Q: The target is an SMI1/KNR4 family protein from Actinomycetes, possibly a single domain of it.

Target sequence: MERIEFRTIERELGVGGLLPTLVPYLNGVALPDLVRRVELPSARREGNPDLAGGYAGLLKDEVCWPSRHYLGDPVLSHFGTGDTVLLGCVCGEWGCWPFTAIVRVTADRVAWSGYRTGYREWDYRELRDIAFDRSQYEQALRATVD

Starting minibinder: QLEEALEYFEKILKILPKHFKLRKVEMFKDGNEIYFAAYVENAGKKLYEMVFKVEGKRVRFVR

Folding the sequences together gives this model.
């Protein structure tokens, strides 16, 4: 199982200036970097490798604890199926370039699957379904309280 | 306020990825709520609707 953190990253966003965002880190690796590796073949194929992993974290104030956004009850969702937004656009409005997952919560685990980006039909099978220990995941979320 | 929200929305449209082609913009109401919709074509494939809710001087993406 993966170990998760939600780090606060101050980021210059296009419409909002310098703002705190939450970025998931899996075993110390930023989620945008993991996603970039999987997206890069597709982004290169269309002649724009800089699209790969070109996301920002979400605005901290919208998703930090006590929000259950990352815990199966998203406040930011997409695709009509209620998929959880994990990363968003560098402009500051997540829906311009979202990355989403299906988040499933059981008694002892949280699982991410069904990855999508909002405006491409790219292949995410190499990212694989990811499982977390629920207690560790919730502890990481509670640490996002400002 | 509406003019400021429109200016904010226009800034978002200017920083969309350049492979998006803006085709149409609408404003509509649902009850007391005001929305802006942008219709964008993505690399010639589909026409996508992006809907933003007006909130004070800004907008928030809703779908």
């Amino acid at each position: 199982m993966e170990r998760i953190e939600f780090r606060t990253i101050e980021r210059e966003l296009g419409v909002g200036g310098l703002l705190p965002t939450l970025v998931p880190y899996l075993n110390g690796v930023a989620l945008p970097d993991l996603v970039r590796r999987v997206e890069l073949p597709s982004a290169r194929r269309e002649g724009n490798p800089d699209l790969a992993g070109g996301y920002a974290g979400l605005l901290k104030d919208e998703v930090c604890w006590p929000s259950r956004h990352y815990l199966g009850d998203p406040v930011l969702s997409h695709f009509g199926t209620g998929d959880t937004v994990l990363l968003g656009c560098v402009c500051g409005e997540w829906g311009c370039w979202p990355f989403t997952a299906i988040v499933r919560v059981t008694a002892d685990r949280v699982a991410w699957s069904g990855y999508r980006t909002g405006y491409r039909e790219w292949d995410y099978r190499e990212l694989r379904d990811i499982a977390f220990d629920r207690s560790q995941y919730e502890q990481a979320l509670r640490a996002t309280v400002d | 306020q509406l003019e400021e929200a429109l200016e904010y929305f226009e800034k978002i449209l200017k920083i969309l990825p350049k492979h998006f082609k803006l085709r149409k913009v609408e404003m509509f109401k649902d009850g007391n709520e005001i929305y802006f919709a942008a219709y964008v074509e993505n690399a010639g494939k589909k026409l996508y609707e992006m809907v933003f809710k007006v909130e004070g001087k800004r907008v928030r993406f809703v779908r």

A: All structures and binding effects discussed here are inferred by computation, not measured.

Q: What happens with the binder substitutions Ile12 to Asn, Phe20 to Ile and Phe61 to Ile?

A: The variant underperforms in silico. Neither it nor the starting design docks in a reliable position, so contacts cannot explain the loss. The starting design remains the incumbent.

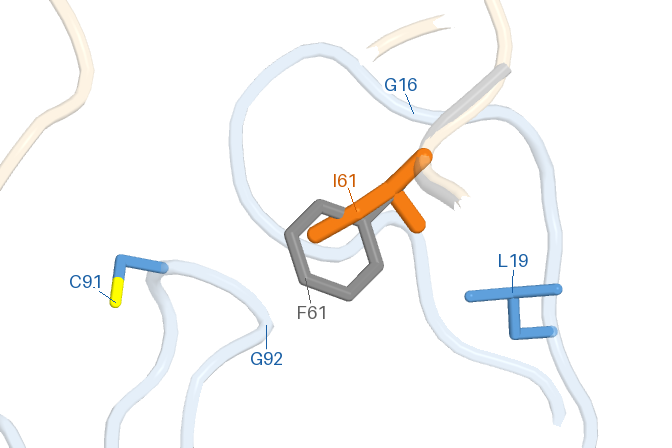
Phe61 to Ile, with the old binder overlaid on the new pose, near target Gly16, Leu19, Cys91 and Gly92; the old side chain is gray, the new one orange and target residues blue. Dashes in these pictures mark polar contacts in a single prediction; the text goes by what most predictions agree on, which may be fewer bonds.

Q: What about Phe20 to Val in a binder loop, with Val59 to Phe in the fourth strand?

A: The pair is predicted to weaken binding. One position loses an aromatic ring and the other gains one, but the placement stays uncertain and neither can be singled out.

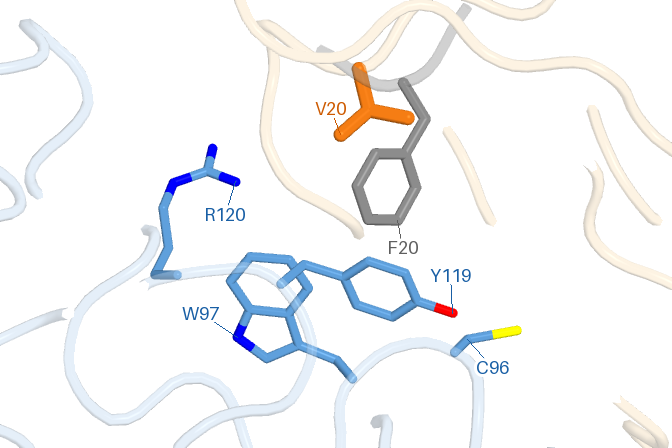
Phe20 to Val, near target Cys96, Trp97, Tyr119 and Arg120.

Q: And Leu16 to Ile, in the binder's first helix?

A: Predicted affinity decreases. Isoleucine branches close to the backbone and generally suits helices less well, a possible cause, though there are no trustworthy contacts to check.

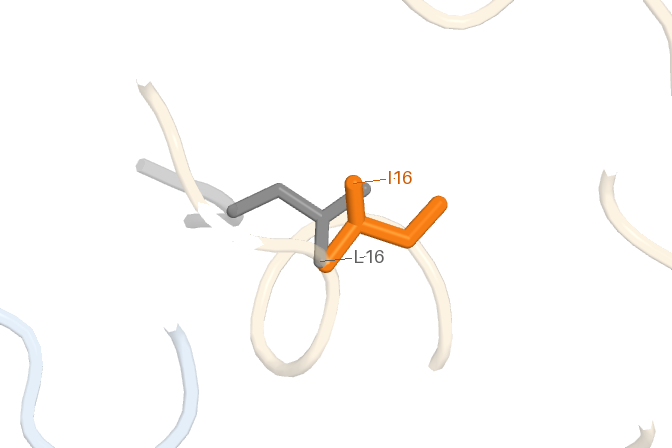
Leu16 to Ile, with the old binder overlaid on the new pose and no target residue close enough to draw.

Q: How does Phe20 to Ile fare alone?

A: It is predicted to diminish binding, again without a dependable pose. Every variant with a branched aliphatic side chain here has lost ground, which may indicate a preference for a ring.

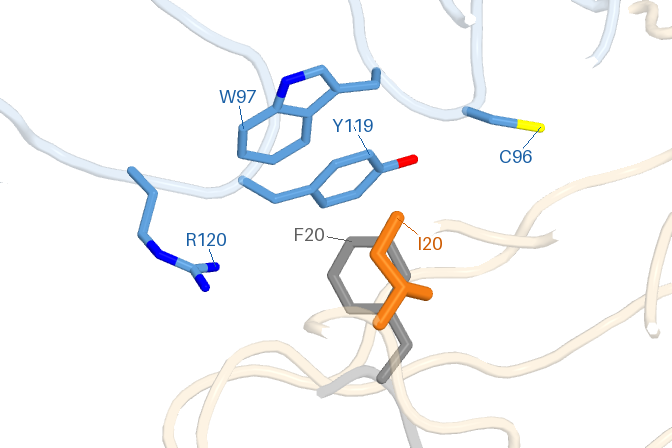
Phe20 to Ile, near target Cys96, Trp97, Tyr119 and Arg120.

Q: What does Phe61 to His do in the fourth strand?

A: Predicted affinity is about unchanged. Contacts do emerge: His61 rests against target Glu93 and Gly95, and its backbone hydrogen-bonds to Glu93, a bond that needs no particular side chain. The incumbent keeps Phe61.

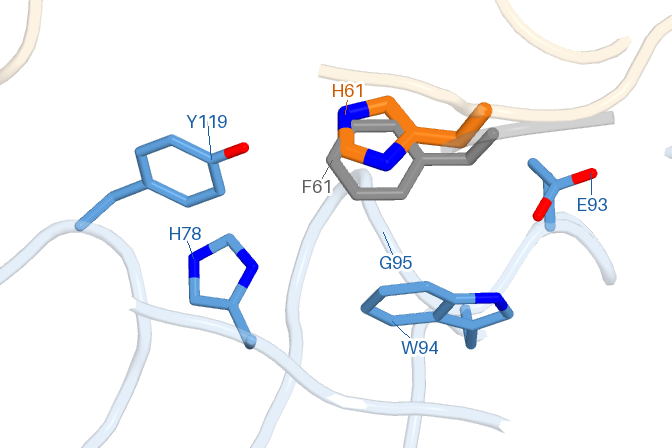
Phe61 to His, near target His78, Glu93, Trp94, Gly95 and Tyr119.

Q: Suppose Asn42 to His in the second strand comes with Met50 to Gly in the third?

A: This variant underperforms in silico. Glycine removes a hydrophobic side chain and tends to destabilize strands, but with the docking unresolved, either substitution could be responsible.

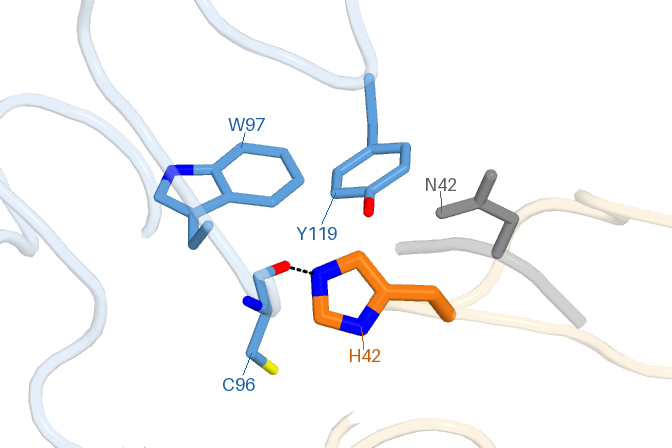
Asn42 to His, with the old binder overlaid on the new pose, near target Cys96, Trp97 and Tyr119.

Q: What about His19 to Lys, at the end of the first helix?

A: The modelled interface improves greatly, and this variant becomes the incumbent. The binder, previously without a reliable placement, now settles with Lys19 against target Leu51 and Trp97, its backbone hydrogen-bonded to target Arg120. Lysine's long, flexible hydrocarbon stem probably fits this hydrophobic surface better than histidine's short, polar ring.

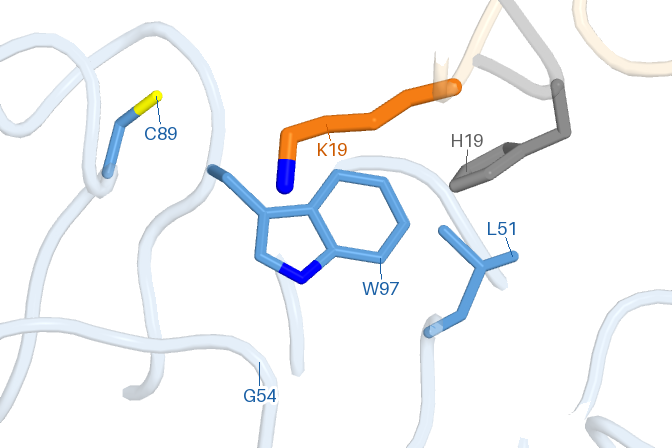
His19 to Lys, with the old binder overlaid on the new pose, near target Leu51, Gly54, Cys89 and Trp97.

Q: On that background, what does Asn42 to Tyr do?

A: Predicted affinity decreases sharply. Binder Asn42 hydrogen-bonds to the backbone of target Tyr119, and both touches and hydrogen-bonds to target Arg120. With tyrosine, the pose becomes uncertain. A bulky ring probably cannot reproduce the small amide's close polar fit.

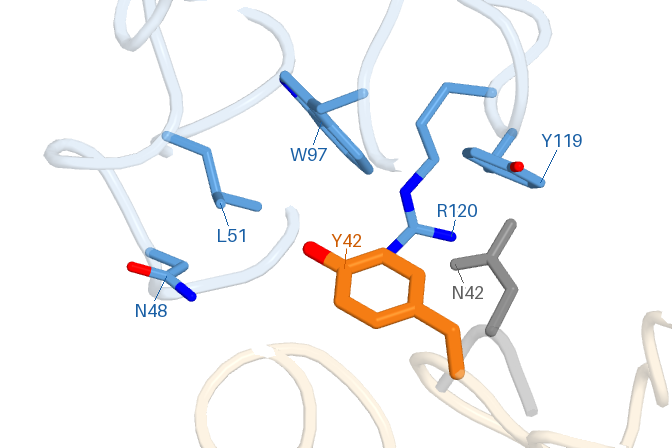
Asn42 to Tyr, near target Asn48, Leu51, Trp97, Tyr119 and Arg120.

Q: How about Lys11 to Arg in the first helix, with Tyr48 to His and Val59 to Ala in the strands?

A: Together they are predicted to strengthen binding, and all enter the incumbent. Binder Arg11 still lies against target Val15, though without lysine's hydrogen bond to its backbone. His48 keeps the contact with target Tyr119, and Ala59, like valine, only grazes target Glu93.

The gains appear elsewhere: binder Tyr8 meets target Glu93, and binder Arg58 forms salt bridges with target Glu62 and Glu93. That charge pairing may explain the improvement, but no single substitution can be credited.

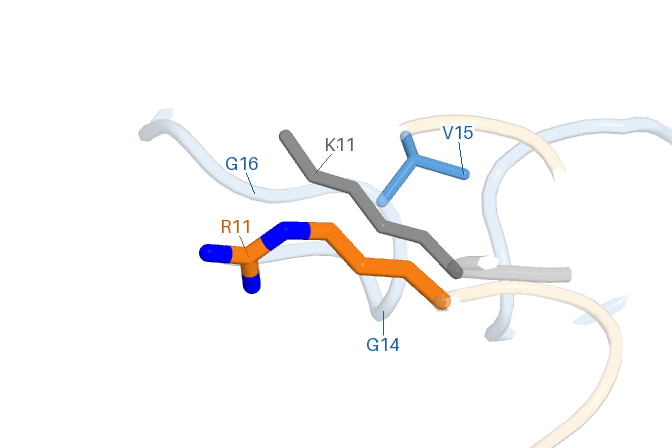
Lys11 to Arg, near target Gly14, Val15 and Gly16.

Q: What follows from Arg11 to Glu and Ile15 to Leu, both in the first helix?

A: The modelled interface deteriorates badly. Position 11 still touches target Val15, and position 15 still touches target Gly14 and Cys91, but the backbone of binder Lys18 loses its hydrogen bond to target Asn48. Reversing a charge against an acidic target could hurt, as could a helix shifted by leucine's different shape.

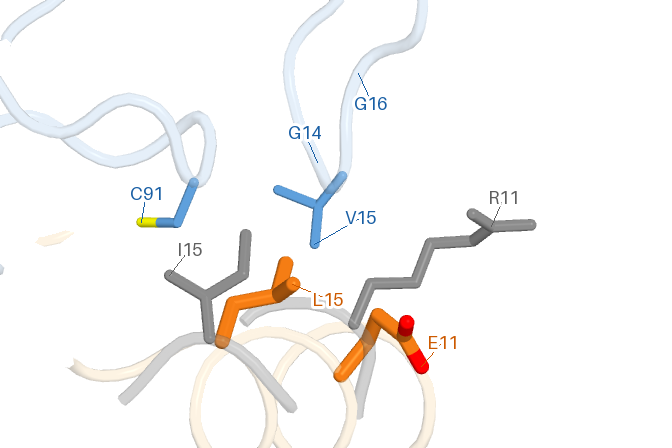
Ile15 to Leu and Arg11 to Glu, near target Gly14, Val15, Gly16 and Cys91.

Q: And Glu10 to Gln in that helix, with Phe20 to His in the loop?

A: This variant outperforms in silico and takes over as incumbent. Binder His20 keeps phenylalanine's contacts with target Trp97 and Tyr119 and adds a hydrogen bond to the backbone of target Cys96. Binder Lys19 gains one to the backbone of target Gly54, while binder Ile15 leaves target Gly14.

A ring that can also hydrogen-bond plausibly suits this site. Position 10 has no lasting contact either way, but removing its negative charge may contribute too.

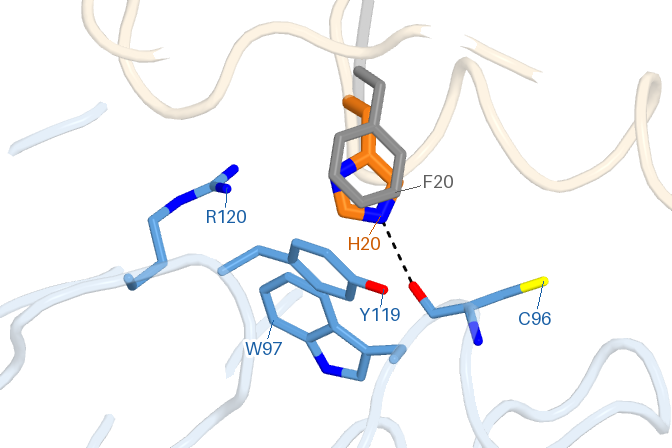
Phe20 to His, near target Cys96, Trp97, Tyr119 and Arg120.

Q: What happens with Ile15 to Val, Met50 to Gln and Glu55 to Val?

A: They are predicted to weaken binding substantially. Binder Val15 still touches target Cys91, and position 55 stays off the interface. Binder Met50 lies against target Cys96 and Tyr119; glutamine keeps only the Tyr119 packing, while hydrogen-bonding to Tyr119 and the Cys96 backbone.

Binder Leu16 also loses target Cys96, and the salt bridges to target Glu62 and Glu93 pass from binder Arg58 to Arg60. Reduced hydrophobic cover of Cys96 is one possible cause.

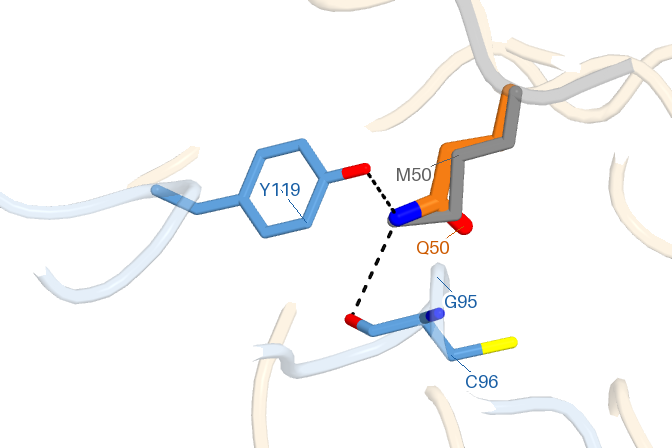
Met50 to Gln, near target Gly95, Cys96 and Tyr119.

Q: What if Met50 to Gln comes with Leu6 to Arg and His20 to Phe?

A: Predicted affinity decreases steeply. Binder Gln50 makes the same trade, and Phe20 keeps the contacts with target Trp97 and Tyr119 but cannot hydrogen-bond to the target's Cys96 backbone. Binder Ile15 regains target Gly14. Position 6, in the first helix, has no persistent target contact, though arginine could disturb the fold. The blame cannot be divided.

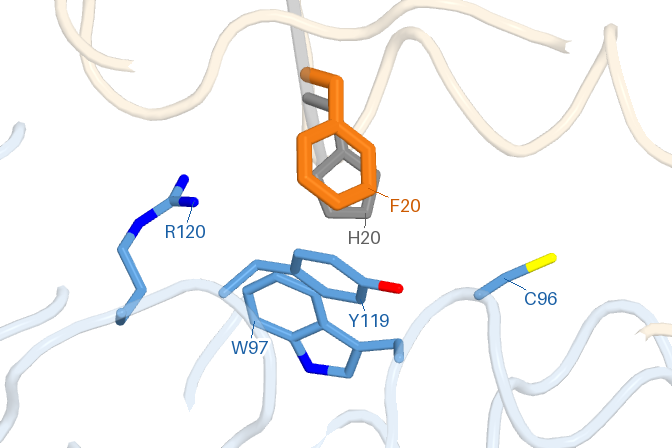
His20 to Phe, near target Cys96, Trp97, Tyr119 and Arg120.

Q: And Met50 to Gln by itself?

A: It is predicted to diminish binding, despite glutamine's hydrogen bonds and a new contact between binder Ala43 and target Arg120. Methionine's nonpolar contact with target Cys96 seems more valuable, perhaps because burying an amide means stripping away its water. The loss is smaller than in the previous two variants, so their other substitutions probably add harm.

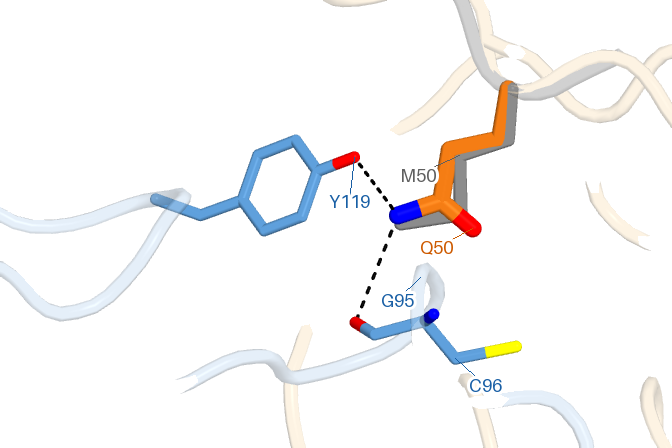
Met50 to Gln, near target Gly95, Cys96 and Tyr119.

Q: What does Lys24 to Arg do in the first strand?

A: The modelled interface is essentially unaffected. Neither side chain consistently reaches the target, and the charge is conserved. Lys24 stays.

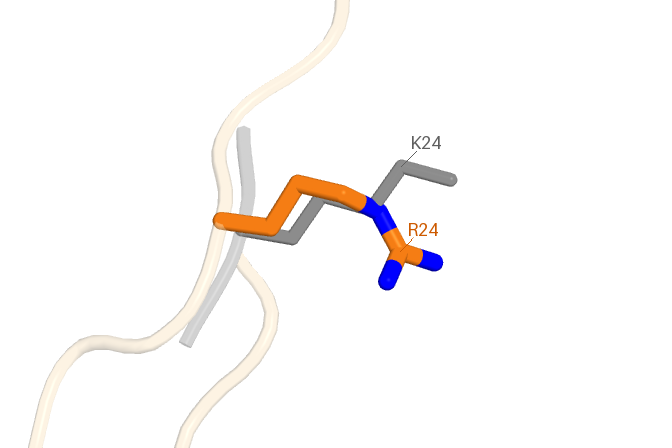
Lys24 to Arg, with no target residue close enough to draw.

Q: How does Pro17 to Gly, in the first helix, combine with Met50 to Gln?

A: The variant performs about level with the incumbent in silico and is not adopted. Binder Gln50 again trades packing for hydrogen bonds, and His20 loses its bond to the target's Cys96 backbone. Position 17 stays clear of the target. Since Gln50 alone is unfavorable, glycine may compensate, but the contacts do not show how.

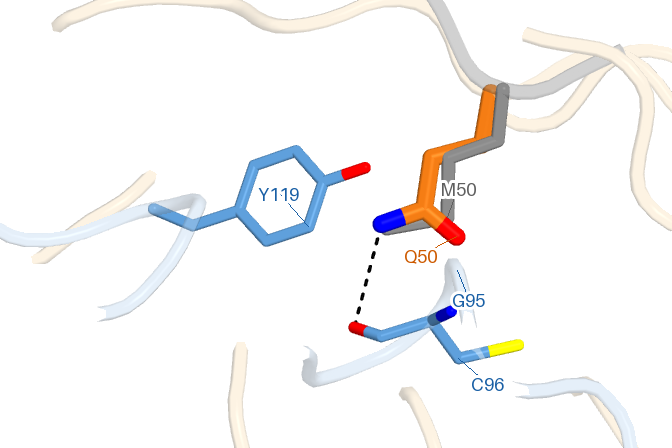
Met50 to Gln, near target Gly95, Cys96 and Tyr119.

Q: Which design is best overall?

A: The incumbent carrying Glu10 to Gln, Lys11 to Arg, His19 to Lys, Phe20 to His, Tyr48 to His and Val59 to Ala. It far outperforms the start in silico, with a confidently modelled interface.

Final sequence: QLEEALEYFQRILKILPKKHKLRKVEMFKDGNEIYFAAYVENAGKKLHEMVFKVEGKRARFVR

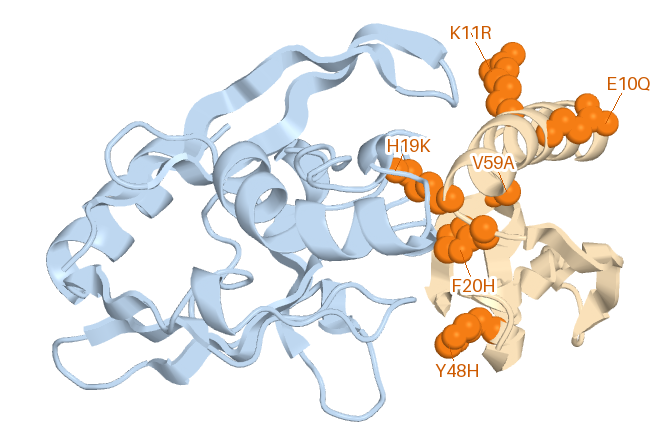
The whole final complex, with the target pale blue, the binder pale orange and side chains that differ from the start as orange spheres.

Q: What does this target want from a binder?

A: The predictions favor nonpolar packing around target Cys96, Trp97 and Tyr119, combined with hydrogen bonds to the target's backbone. The clearest gain is lysine at binder position 19, whose stem lies on target Leu51 and Trp97 and which bonds to target Gly54. They also favor a hydrogen-bonding ring at 20, a small amide at 42, and methionine at 50, which covers target Cys96 alongside binder Leu16 and Phe52. Binder His48 adds contact with target Tyr119.

Around this center, binder Tyr8, Arg11, Ile12 and Ile15 cover the patch formed by target Val15, Cys91 and Glu93. Binder Arg58 supplies positive charge for target Glu62 and Glu93, and Phe61 rests on target Trp94 and Gly95.

The predictions disfavor a bulky ring at binder position 42, branched side chains at 16 and 20 (tried only before a reliable pose emerges), and usually glutamine at 50, despite its extra hydrogen bonds. Glutamate at 11 and replacements for Ile15 are also suspect, though they appear only in combination with other substitutions.